# Varying an antibody interface against a BolA family protein

The surface this antibody covers has two parts: one face of a helix near the target's N-terminus, and the neighbouring β-strands, where hydrophobic side chains lie among polar and charged ones. The target is a BolA family transcriptional regulator from Alphaproteobacteria, and the binder is an Fv, a pair of heavy and light variable domains.

Target sequence: MNESTIYKKLNNFFEPEHLQVINDSEKHRGHAGSPNTGNSHFSIVIKSKRLCSINKVASQRLIYNVLKDEMKNSIHALSIKILT

Starting design: VH: EVQLVQSGAEVKKPGESLKISCKGSGYNATEGSIGWVRQMPGKGLEWMGIIIPILGVSRYSPSFQGQVTISADKSITTAYLQWSSLKASDTAMYYCARLNLTIRKLTIYWGQGTLVTVSS VL: DIVMTQTPLSSPVTLGQPASISCRSSQSPDDDDAYLFLSWLQQRPGQPPRLLIYKASTRASGVPDRFSGSGAGTDFTLKISRVEAEDVGVYYCMQTMLYQATFGGGTKVEIK

Folding the sequences together gives this model.
């Protein structure tokens, strides 16, 4: 499942103090431009020392880069909350 | 110190509604998830579902989807478990648990439990 | 849907002797990382559950070293090297992958 893959990748790279990965795909089923695969929309809550010393834009770019294969292949939208 | 304090025991009749609470303290409420667990008399633990308060998102075990509502207050320090119409089979002990799970560590803090008795 | 199967259902043990509890996941052996989300809980009579072990083998804070966990893939074991009177209770394996948890059916440890 993509949420398991996302979870493992973020855990491995960031070694976070807190991580939640929520599959929101069912909530967005039928929206214009949304694939109906069940793996298209995810929400992330993350707290990590590697993220706390860099700005929000840089943090989001780093997270997107860690997940670039998933963003290219299956994820349509990713909502990120970074905790400090 | 982390504490989860649940609302007191309830005695109800079938068809009545009920909302029980779990108030957390001693941790940053934005960093926690609150799960609910049912234990029927003499039986094992059953996962009911979870709320991630900072996202306002609840997820349910399939057996409990549509049977209960899990919510939190605006301050995100209190989670709720709610029935619109109780059945006798809802008689059980209900625990809340605060979970912080990563690949490196799991911490769980448990509430003291709320006994719900549903009888004619 | 993951099913966690525990054996035995009941484990009567003489004080000071070992106990061993097995947990089997219905999840495929191809999930090499399943151990990362496998935990053991203890529930003493009349009390809420308590975390003993997480990541299959890591003791939680304050858990005595007579408790040990092992396993990988779909088969996991909790061992108590020398059972004490305070160890009486029901033990559950739990898999907490993502936002769901699944419990085993429980194993009652009691003194005979």
């Amino acid at each position: 499942m993509n949420e398991s893959t996302i979870y493992k990748k973020l855990n491995n790279f960031f070694e976070p103090e807190h991580l939640q990965v929520i599959n929101d795909s069912e909530k967005h089923r039928g929206h214009a431009g949304s694939p109906n695969t069940g793996n298209s929309h995810f929400s992330i809550v993350i707290k990590s020392k590697r993220l706390c010393s860099i700005n929000k834009v840089a943090s989001q770019r780093l997270i997107y880069n860690v997940l670039k294969d998933e963003m290219k292949n299956s994820i349509h939208a990713l909502s990120i909350k970074i905790l400090t | 110190e982390v504490q989860l304090v649940q609302s007191g025991a309830e005695v109800k009749k079938p068809g009545e509604s009920l909302k029980i609470s779990c108030k957390g303290s001693g941790y940053n409420a934005t960093e926690g998830s609150i799960g609910w667990v049912r234990q029927m008399p003499g039986k094992g633990l059953e996962w009911m579902g979870i709320i991630i308060p900072i996202l306002g998102v609840s997820r349910y075990s399939p057996s409990f989807q549509g049977q209960v509502t899990i919510s939190a207050d605006k301050s995100i320090t209190t989670a709720y478990l709610q029935w619109s119409s109780l059945k006798a089979s809802d008689t059980a002990m209900y625990y809340c648990a605060r979970l912080n799970l990563t690949i490196r560590k799991l911490t769980i803090y448990w509430g003291q439990g709320t006994l719900v008795t549903v009888s004619s | 849907d993951i099913v966690m199967t525990q054996t035995p259902l009941s484990s009567p043990v003489t004080l000071g002797q070992p106990a061993s509890i097995s947990c089997r996941s219905s999840q495929s052996p191809d999930d090499d990382d399943a151990y990362l989300f496998l935990s053991w809980l203890q529930q003493r009579p009349g009390q809420p559950p308590r975390l003993l072990i997480y990541k299959a083998s890591t003791r939680a804070s304050g858990v005595p070293d007579r408790f040990s966990g092992s396993g990988a893939g779909t088969d996991f074991t909790l061992k108590i090297s020398r059972v004490e009177a305070e160890d009486v209770g029901v033990y559950y394996c739990m898999q907490t992958m993502l936002y769901q948890a699944t419990f085993g059916g429980g194993t009652k440890v009691e003194i005979k």

All structures and binding outcomes here are computed, so experiments might show something different. Numbering runs sequentially along each chain and follows no antibody scheme. Antibody residues are marked heavy or light, and all others belong to the target. Each variant is built on and compared with the baseline, the best design so far.

## 1. Light M97F

Against the starting baseline, light M97F wins on predicted affinity. In CDR-L3, methionine only grazes target S4, whereas phenylalanine rests against both S4 and Y7. The broad, rigid ring probably covers this helix face better. Elsewhere, heavy L55 gains contact with I22, while light D33 loses its salt bridge to K8. The substitution is carried forward.

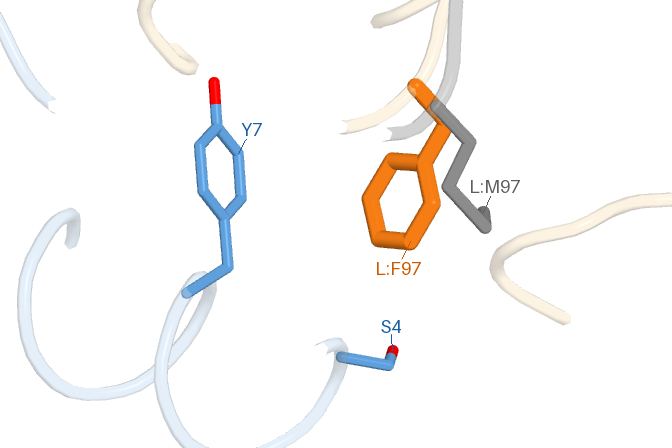
Light M97F, with the old side chain in gray, the new one in orange, and target S4 and Y7 in blue. In every panel, a dashed line is a polar contact in that particular model; the discussion ignores those that don't recur across predictions.

## 2. Heavy L101I

The heavy L101I form is expected to grip the target about as tightly as the baseline. This CDR-H3 residue hydrogen-bonds to Y7 through its backbone before and after, which may be why moving a side-chain branch matters little. The baseline stays.

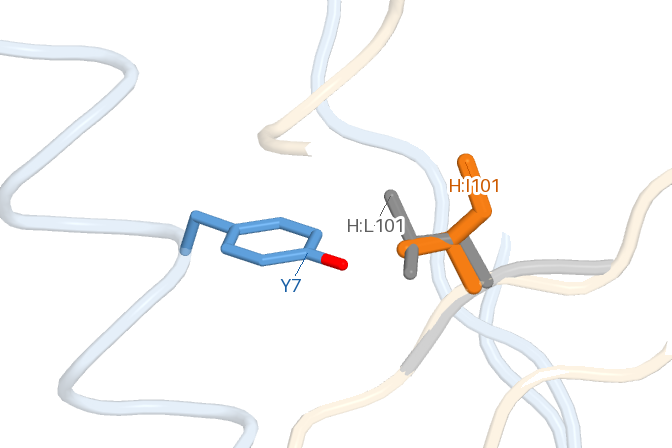
Heavy L101I beside target Y7.

## 3. Heavy L55E

Heavy L55E versus the baseline gives a large predicted binding advantage to the baseline. The CDR-H2 leucine lies against I22, S43, V45 and K81 on the strands. The variant cannot be placed reliably, so its contacts are unknown, but burying a charge beside I22 and V45 is plausibly costly.

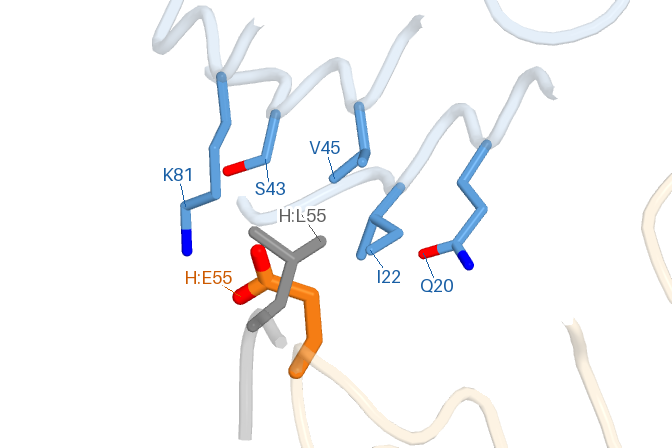
Heavy L55E with target Q20, I22, S43, V45 and K81.

## 4. Heavy I54V + heavy L101Q

Heavy I54V + heavy L101Q shows greatly improved computed binding. Valine keeps the CDR-H2 contacts with V45 and K81, and glutamine keeps the backbone bond to Y7, so the local contacts do not explain the gain. Farther away, heavy R104 bonds to the N11 backbone and light D33 regains its K8 salt bridge, although heavy L55 touches less of the strands. Neither substitution can be credited alone, and both enter the baseline.

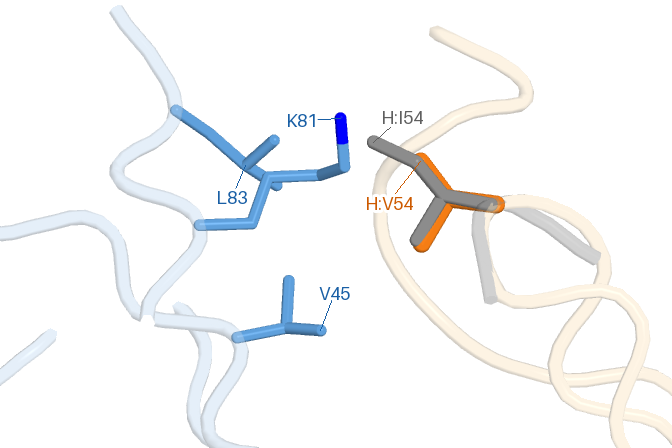
Heavy I54V with target V45, K81 and L83.

## 5. Heavy S33G + light L98A

With heavy S33G + light L98A, the interface is predicted to bind far worse. In the baseline, heavy S33 in CDR-H1 brushes Q20, and light L98 covers E3 and Y7. No dependable structure emerges for the variant. Alanine may leave the helix uncovered, or glycine may loosen its loop.

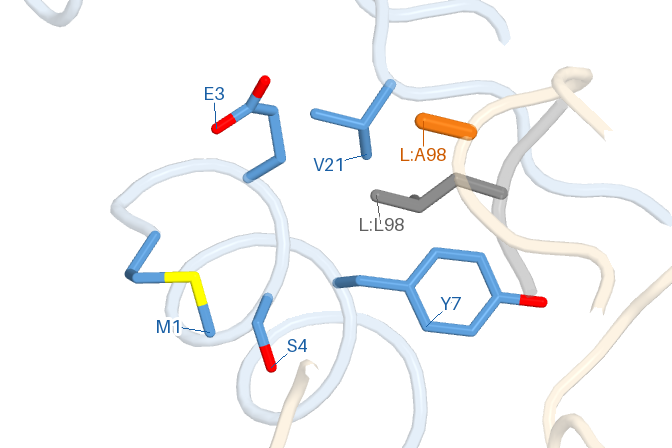
Light L98A near target E3, S4, Y7 and V21.

## 6. Heavy N100S + heavy T102L

Against the baseline, heavy N100S + heavy T102L loses heavily on modelled affinity. In CDR-H3, asparagine hydrogen-bonds to H18 and the E17 backbone, while the shorter serine makes no lasting contact. Leucine leans on E17 and H18, where threonine lightly touches a wider area, and heavy I103 and R104 lose their bonds to N11. Missing bonds and a displaced loop could both contribute.

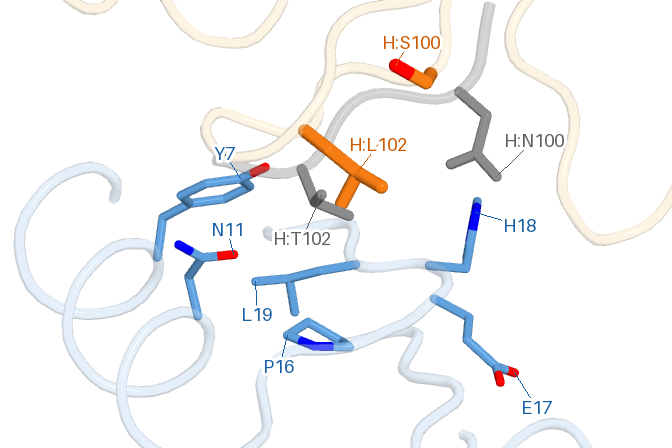
Heavy N100S + heavy T102L with target Y7, N11 and P16 through L19.

## 7. Heavy G32L + heavy T102F

The heavy G32L + heavy T102F form is expected to hold the target far less tightly. The CDR-H1 glycine's backbone bond to H18 disappears with leucine. Phenylalanine meets E17 and makes a backbone bond to Y7, but heavy N100 also loses its H18 bond. Added bulk at either site may disturb this polar network.

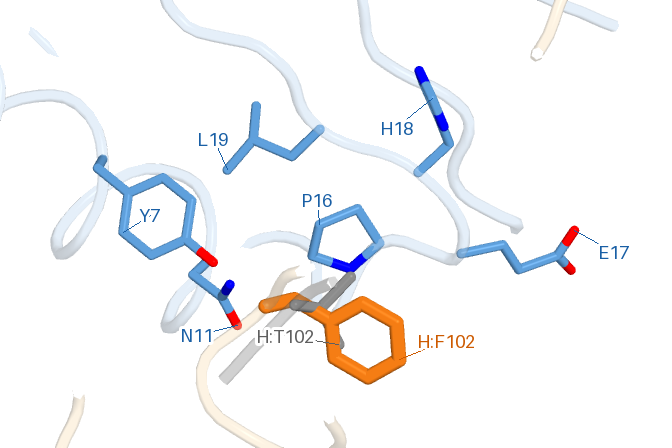
Heavy T102F with target Y7, N11 and P16 through L19.

## 8. Heavy L55F + heavy T102M

Between heavy L55F + heavy T102M and the baseline, predicted binding strongly favors the baseline. There, heavy L55 sits on V45 and heavy T102 skims the region between helix and strand. Both replacements are larger, so crowding is possible, but the variant's placement is too uncertain to tell.

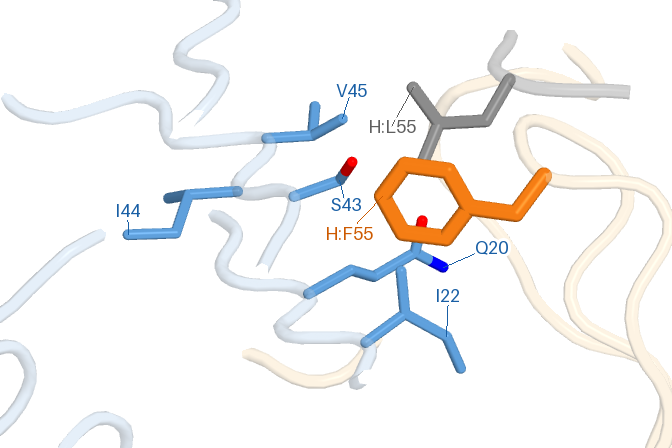
Heavy L55F near target Q20, I22, S43 and V45.

## 9. Heavy I103K + light Q100R

Heavy I103K + light Q100R shows sharply reduced computed binding. In CDR-H3, lysine preserves isoleucine's packing and backbone bond with N11 and adds a hydrogen bond to N12. Light position 100 has no stable target contact in either form. Heavy R104 loses its bond to N11, but the contacts hardly explain so large a drop. An added hydrogen bond does not guarantee a gain.

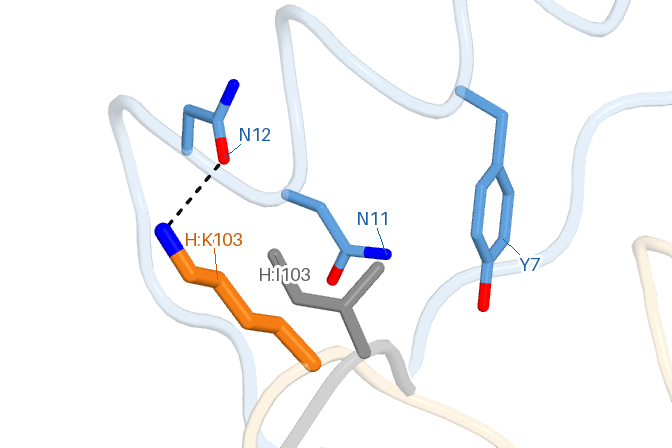
Heavy I103K with target Y7, N11 and N12.

## 10. Heavy T30E + light Y99L

With heavy T30E + light Y99L, the interface is modelled to bind better. The CDR-H1 glutamate retains threonine's contact with L83 and adds a salt bridge to K81. In CDR-L3, leucine meets I22 as tyrosine does, and heavy V57 replaces heavy I52 against that residue. Charge pairing is a plausible benefit, though the two effects cannot be separated. Both substitutions are carried forward.

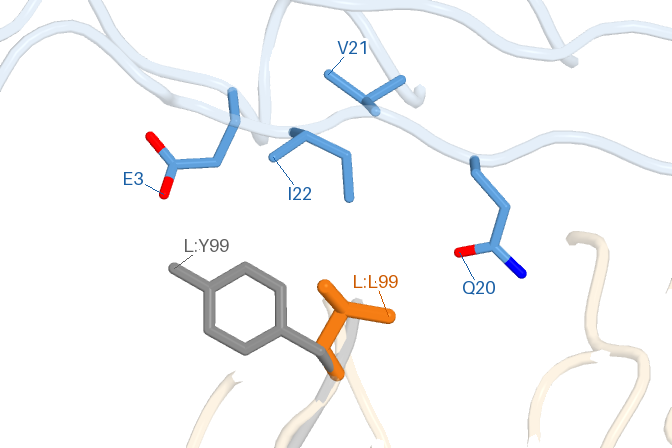
Light Y99L with target E3, Q20, V21 and I22.

## 11. Heavy I103G

Against the new baseline, heavy I103G loses by a wide margin on predicted affinity. Glycine keeps the backbone bond to N11 but has no side chain to lay against it, and light F37 loses contact with Y7. Isoleucine probably both supplies packing and restrains the loop.

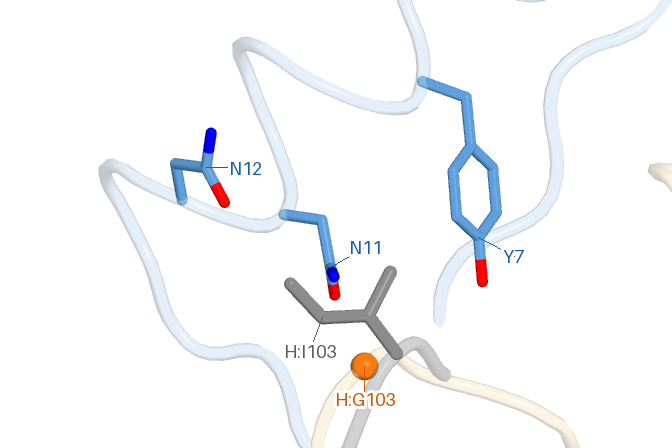
Heavy I103G with target Y7, N11 and N12.

## 12. Heavy N100L + light L98G

The heavy N100L + light L98G form is expected to grip less tightly. Leucine's side chain cannot make asparagine's hydrogen bonds to E17 and H18. Glycine reduces light L98's coverage of E3, S4 and Y7 to a faint touch on E3, and the salt bridge from heavy E30 to K81 also goes. Either substitution could account for the decline.

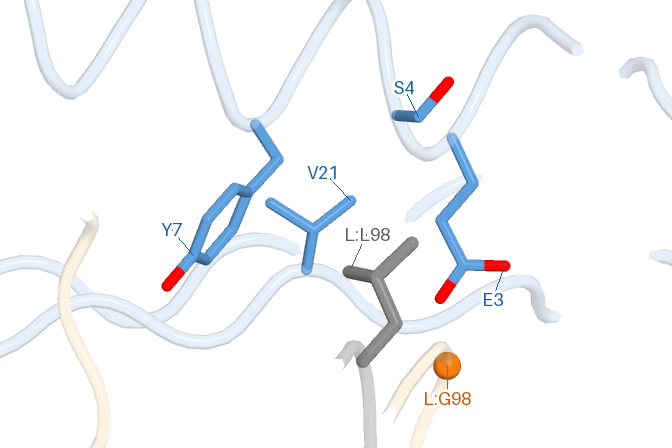
Light L98G with target E3, S4, Y7 and V21.

## 13. Heavy V54W + heavy T102M

Heavy V54W + heavy T102M versus the baseline leaves the baseline far ahead in computed binding. Heavy V54 fits against V45 and K81, and heavy T102 lies lightly between helix and strand. The variant yields no trustworthy arrangement, so overfilling of either site is only an inference.

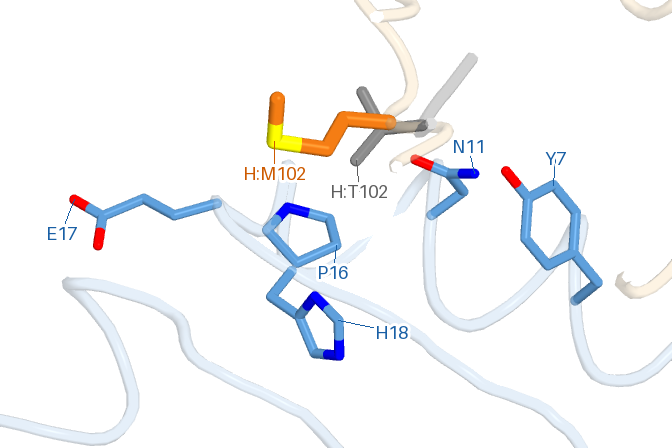
Heavy T102M with target Y7, N11 and P16 through H18.

## 14. Heavy T102W + light D30F

Heavy T102W + light D30F shows much weaker predicted binding. Light D30 in CDR-L1 forms a salt bridge with K8, which phenylalanine cannot do, and tryptophan may be too large for threonine's space. How the variant would sit on the target is unresolved.

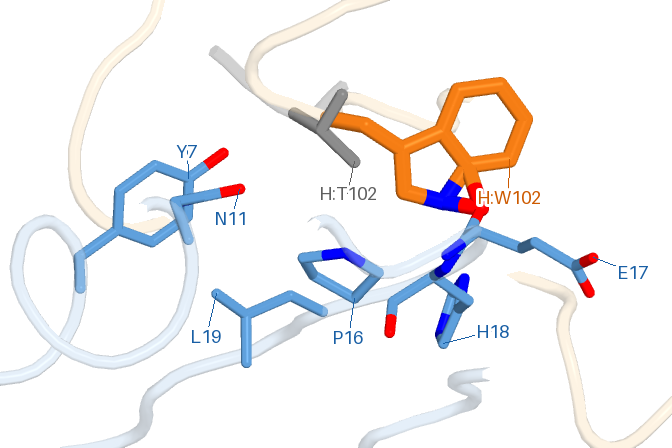
Heavy T102W with target Y7, N11 and P16 through L19.

## 15. Light F37E + light L99F

With light F37E + light L99F, the interface is modelled to bind far worse. Light F37 in CDR-L1 rests on Y7, whereas glutamate finds no steady partner. Light F99 reaches Q20 as well as I22, but light F97 leaves Y7 and light D30 loses its K8 salt bridge. Disturbed aromatic packing around Y7 may contribute, even though light Y35 now touches it.

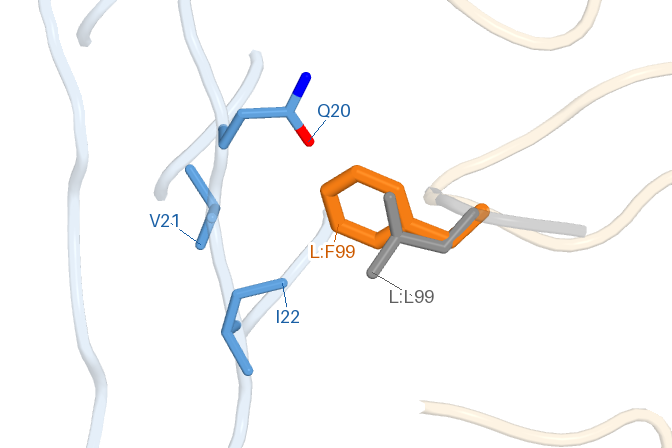
Light L99F with target Q20, V21 and I22.

## 16. Heavy N100Y + light L99Q

Against the baseline, heavy N100Y + light L99Q falls far behind on predicted affinity. Tyrosine gives up the bonds to E17 and H18, and glutamine trades packing against I22 for a glancing contact with Q20. This suggests a poorer match at a polar site, a hydrophobic one, or both.

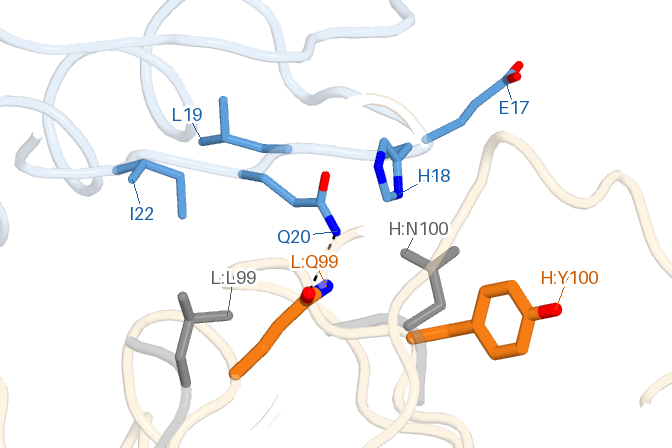
Heavy N100Y + light L99Q with target E17 through Q20 and I22.

## 17. Heavy Q101Y

The heavy Q101Y form is expected to grip far less tightly. Tyrosine presses against target Y7, but the backbone bond shared by leucine, isoleucine and glutamine here is gone. Light F37 and light F97 also lose Y7, suggesting that the new ring displaces better contacts. The baseline stays.

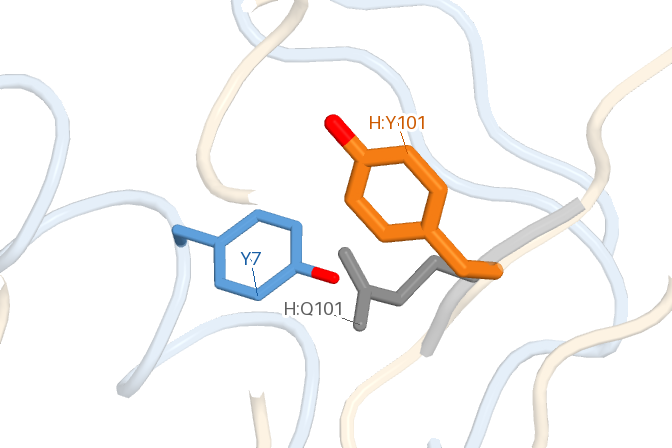
Heavy Q101Y beside target Y7.

## The best design

Variant 10 is the best overall, carrying heavy T30E + I54V + L101Q and light M97F + Y99L. Its predicted binding is far better than the starting design's, and its interface is modelled with confidence.

Final design: VH: EVQLVQSGAEVKKPGESLKISCKGSGYNAEEGSIGWVRQMPGKGLEWMGIIIPVLGVSRYSPSFQGQVTISADKSITTAYLQWSSLKASDTAMYYCARLNQTIRKLTIYWGQGTLVTVSS VL: DIVMTQTPLSSPVTLGQPASISCRSSQSPDDDDAYLFLSWLQQRPGQPPRLLIYKASTRASGVPDRFSGSGAGTDFTLKISRVEAEDVGVYYCMQTFLLQATFGGGTKVEIK

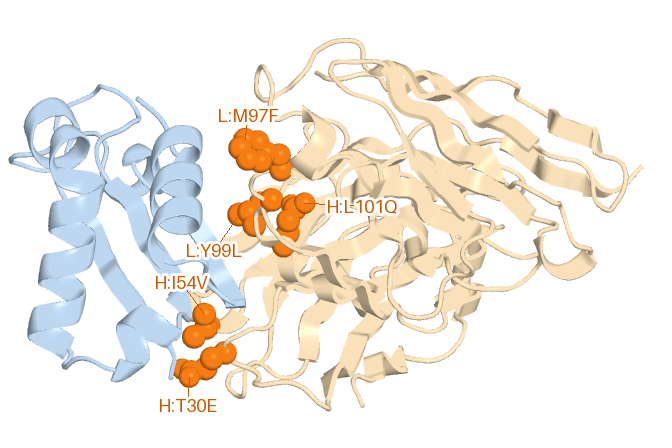
The final complex, with the target in pale blue, the antibody in pale orange and side chains that differ from the start as orange spheres.

## What this target wants from a binder

On the helix, the predictions favor aromatic and hydrophobic cover around Y7 from light F37, F97 and L98, with acidic light D30 and D33 facing K8. Heavy position 101 should preserve its backbone bond to Y7, as glutamine does, and heavy 103 suits a side chain such as isoleucine against N11.

Where the strands begin, they favor heavy N100 for hydrogen bonds to E17 and H18, and a small residue such as threonine at heavy 102. Every larger residue tried at 102 fares much worse, though always alongside another substitution.

Across the strands, they favor aliphatic side chains at heavy 54, 55 and 57 and light 99 over V45 and I22, bordered by heavy E30 and E31 pairing with K81 and K47.

The clearest predicted liabilities are a negative charge at heavy 55, a tyrosine ring at heavy 101 and glycine at heavy 103. Paired substitutions also argue, less directly, against shrinking light L98, replacing heavy N100 or putting a charge at light 37.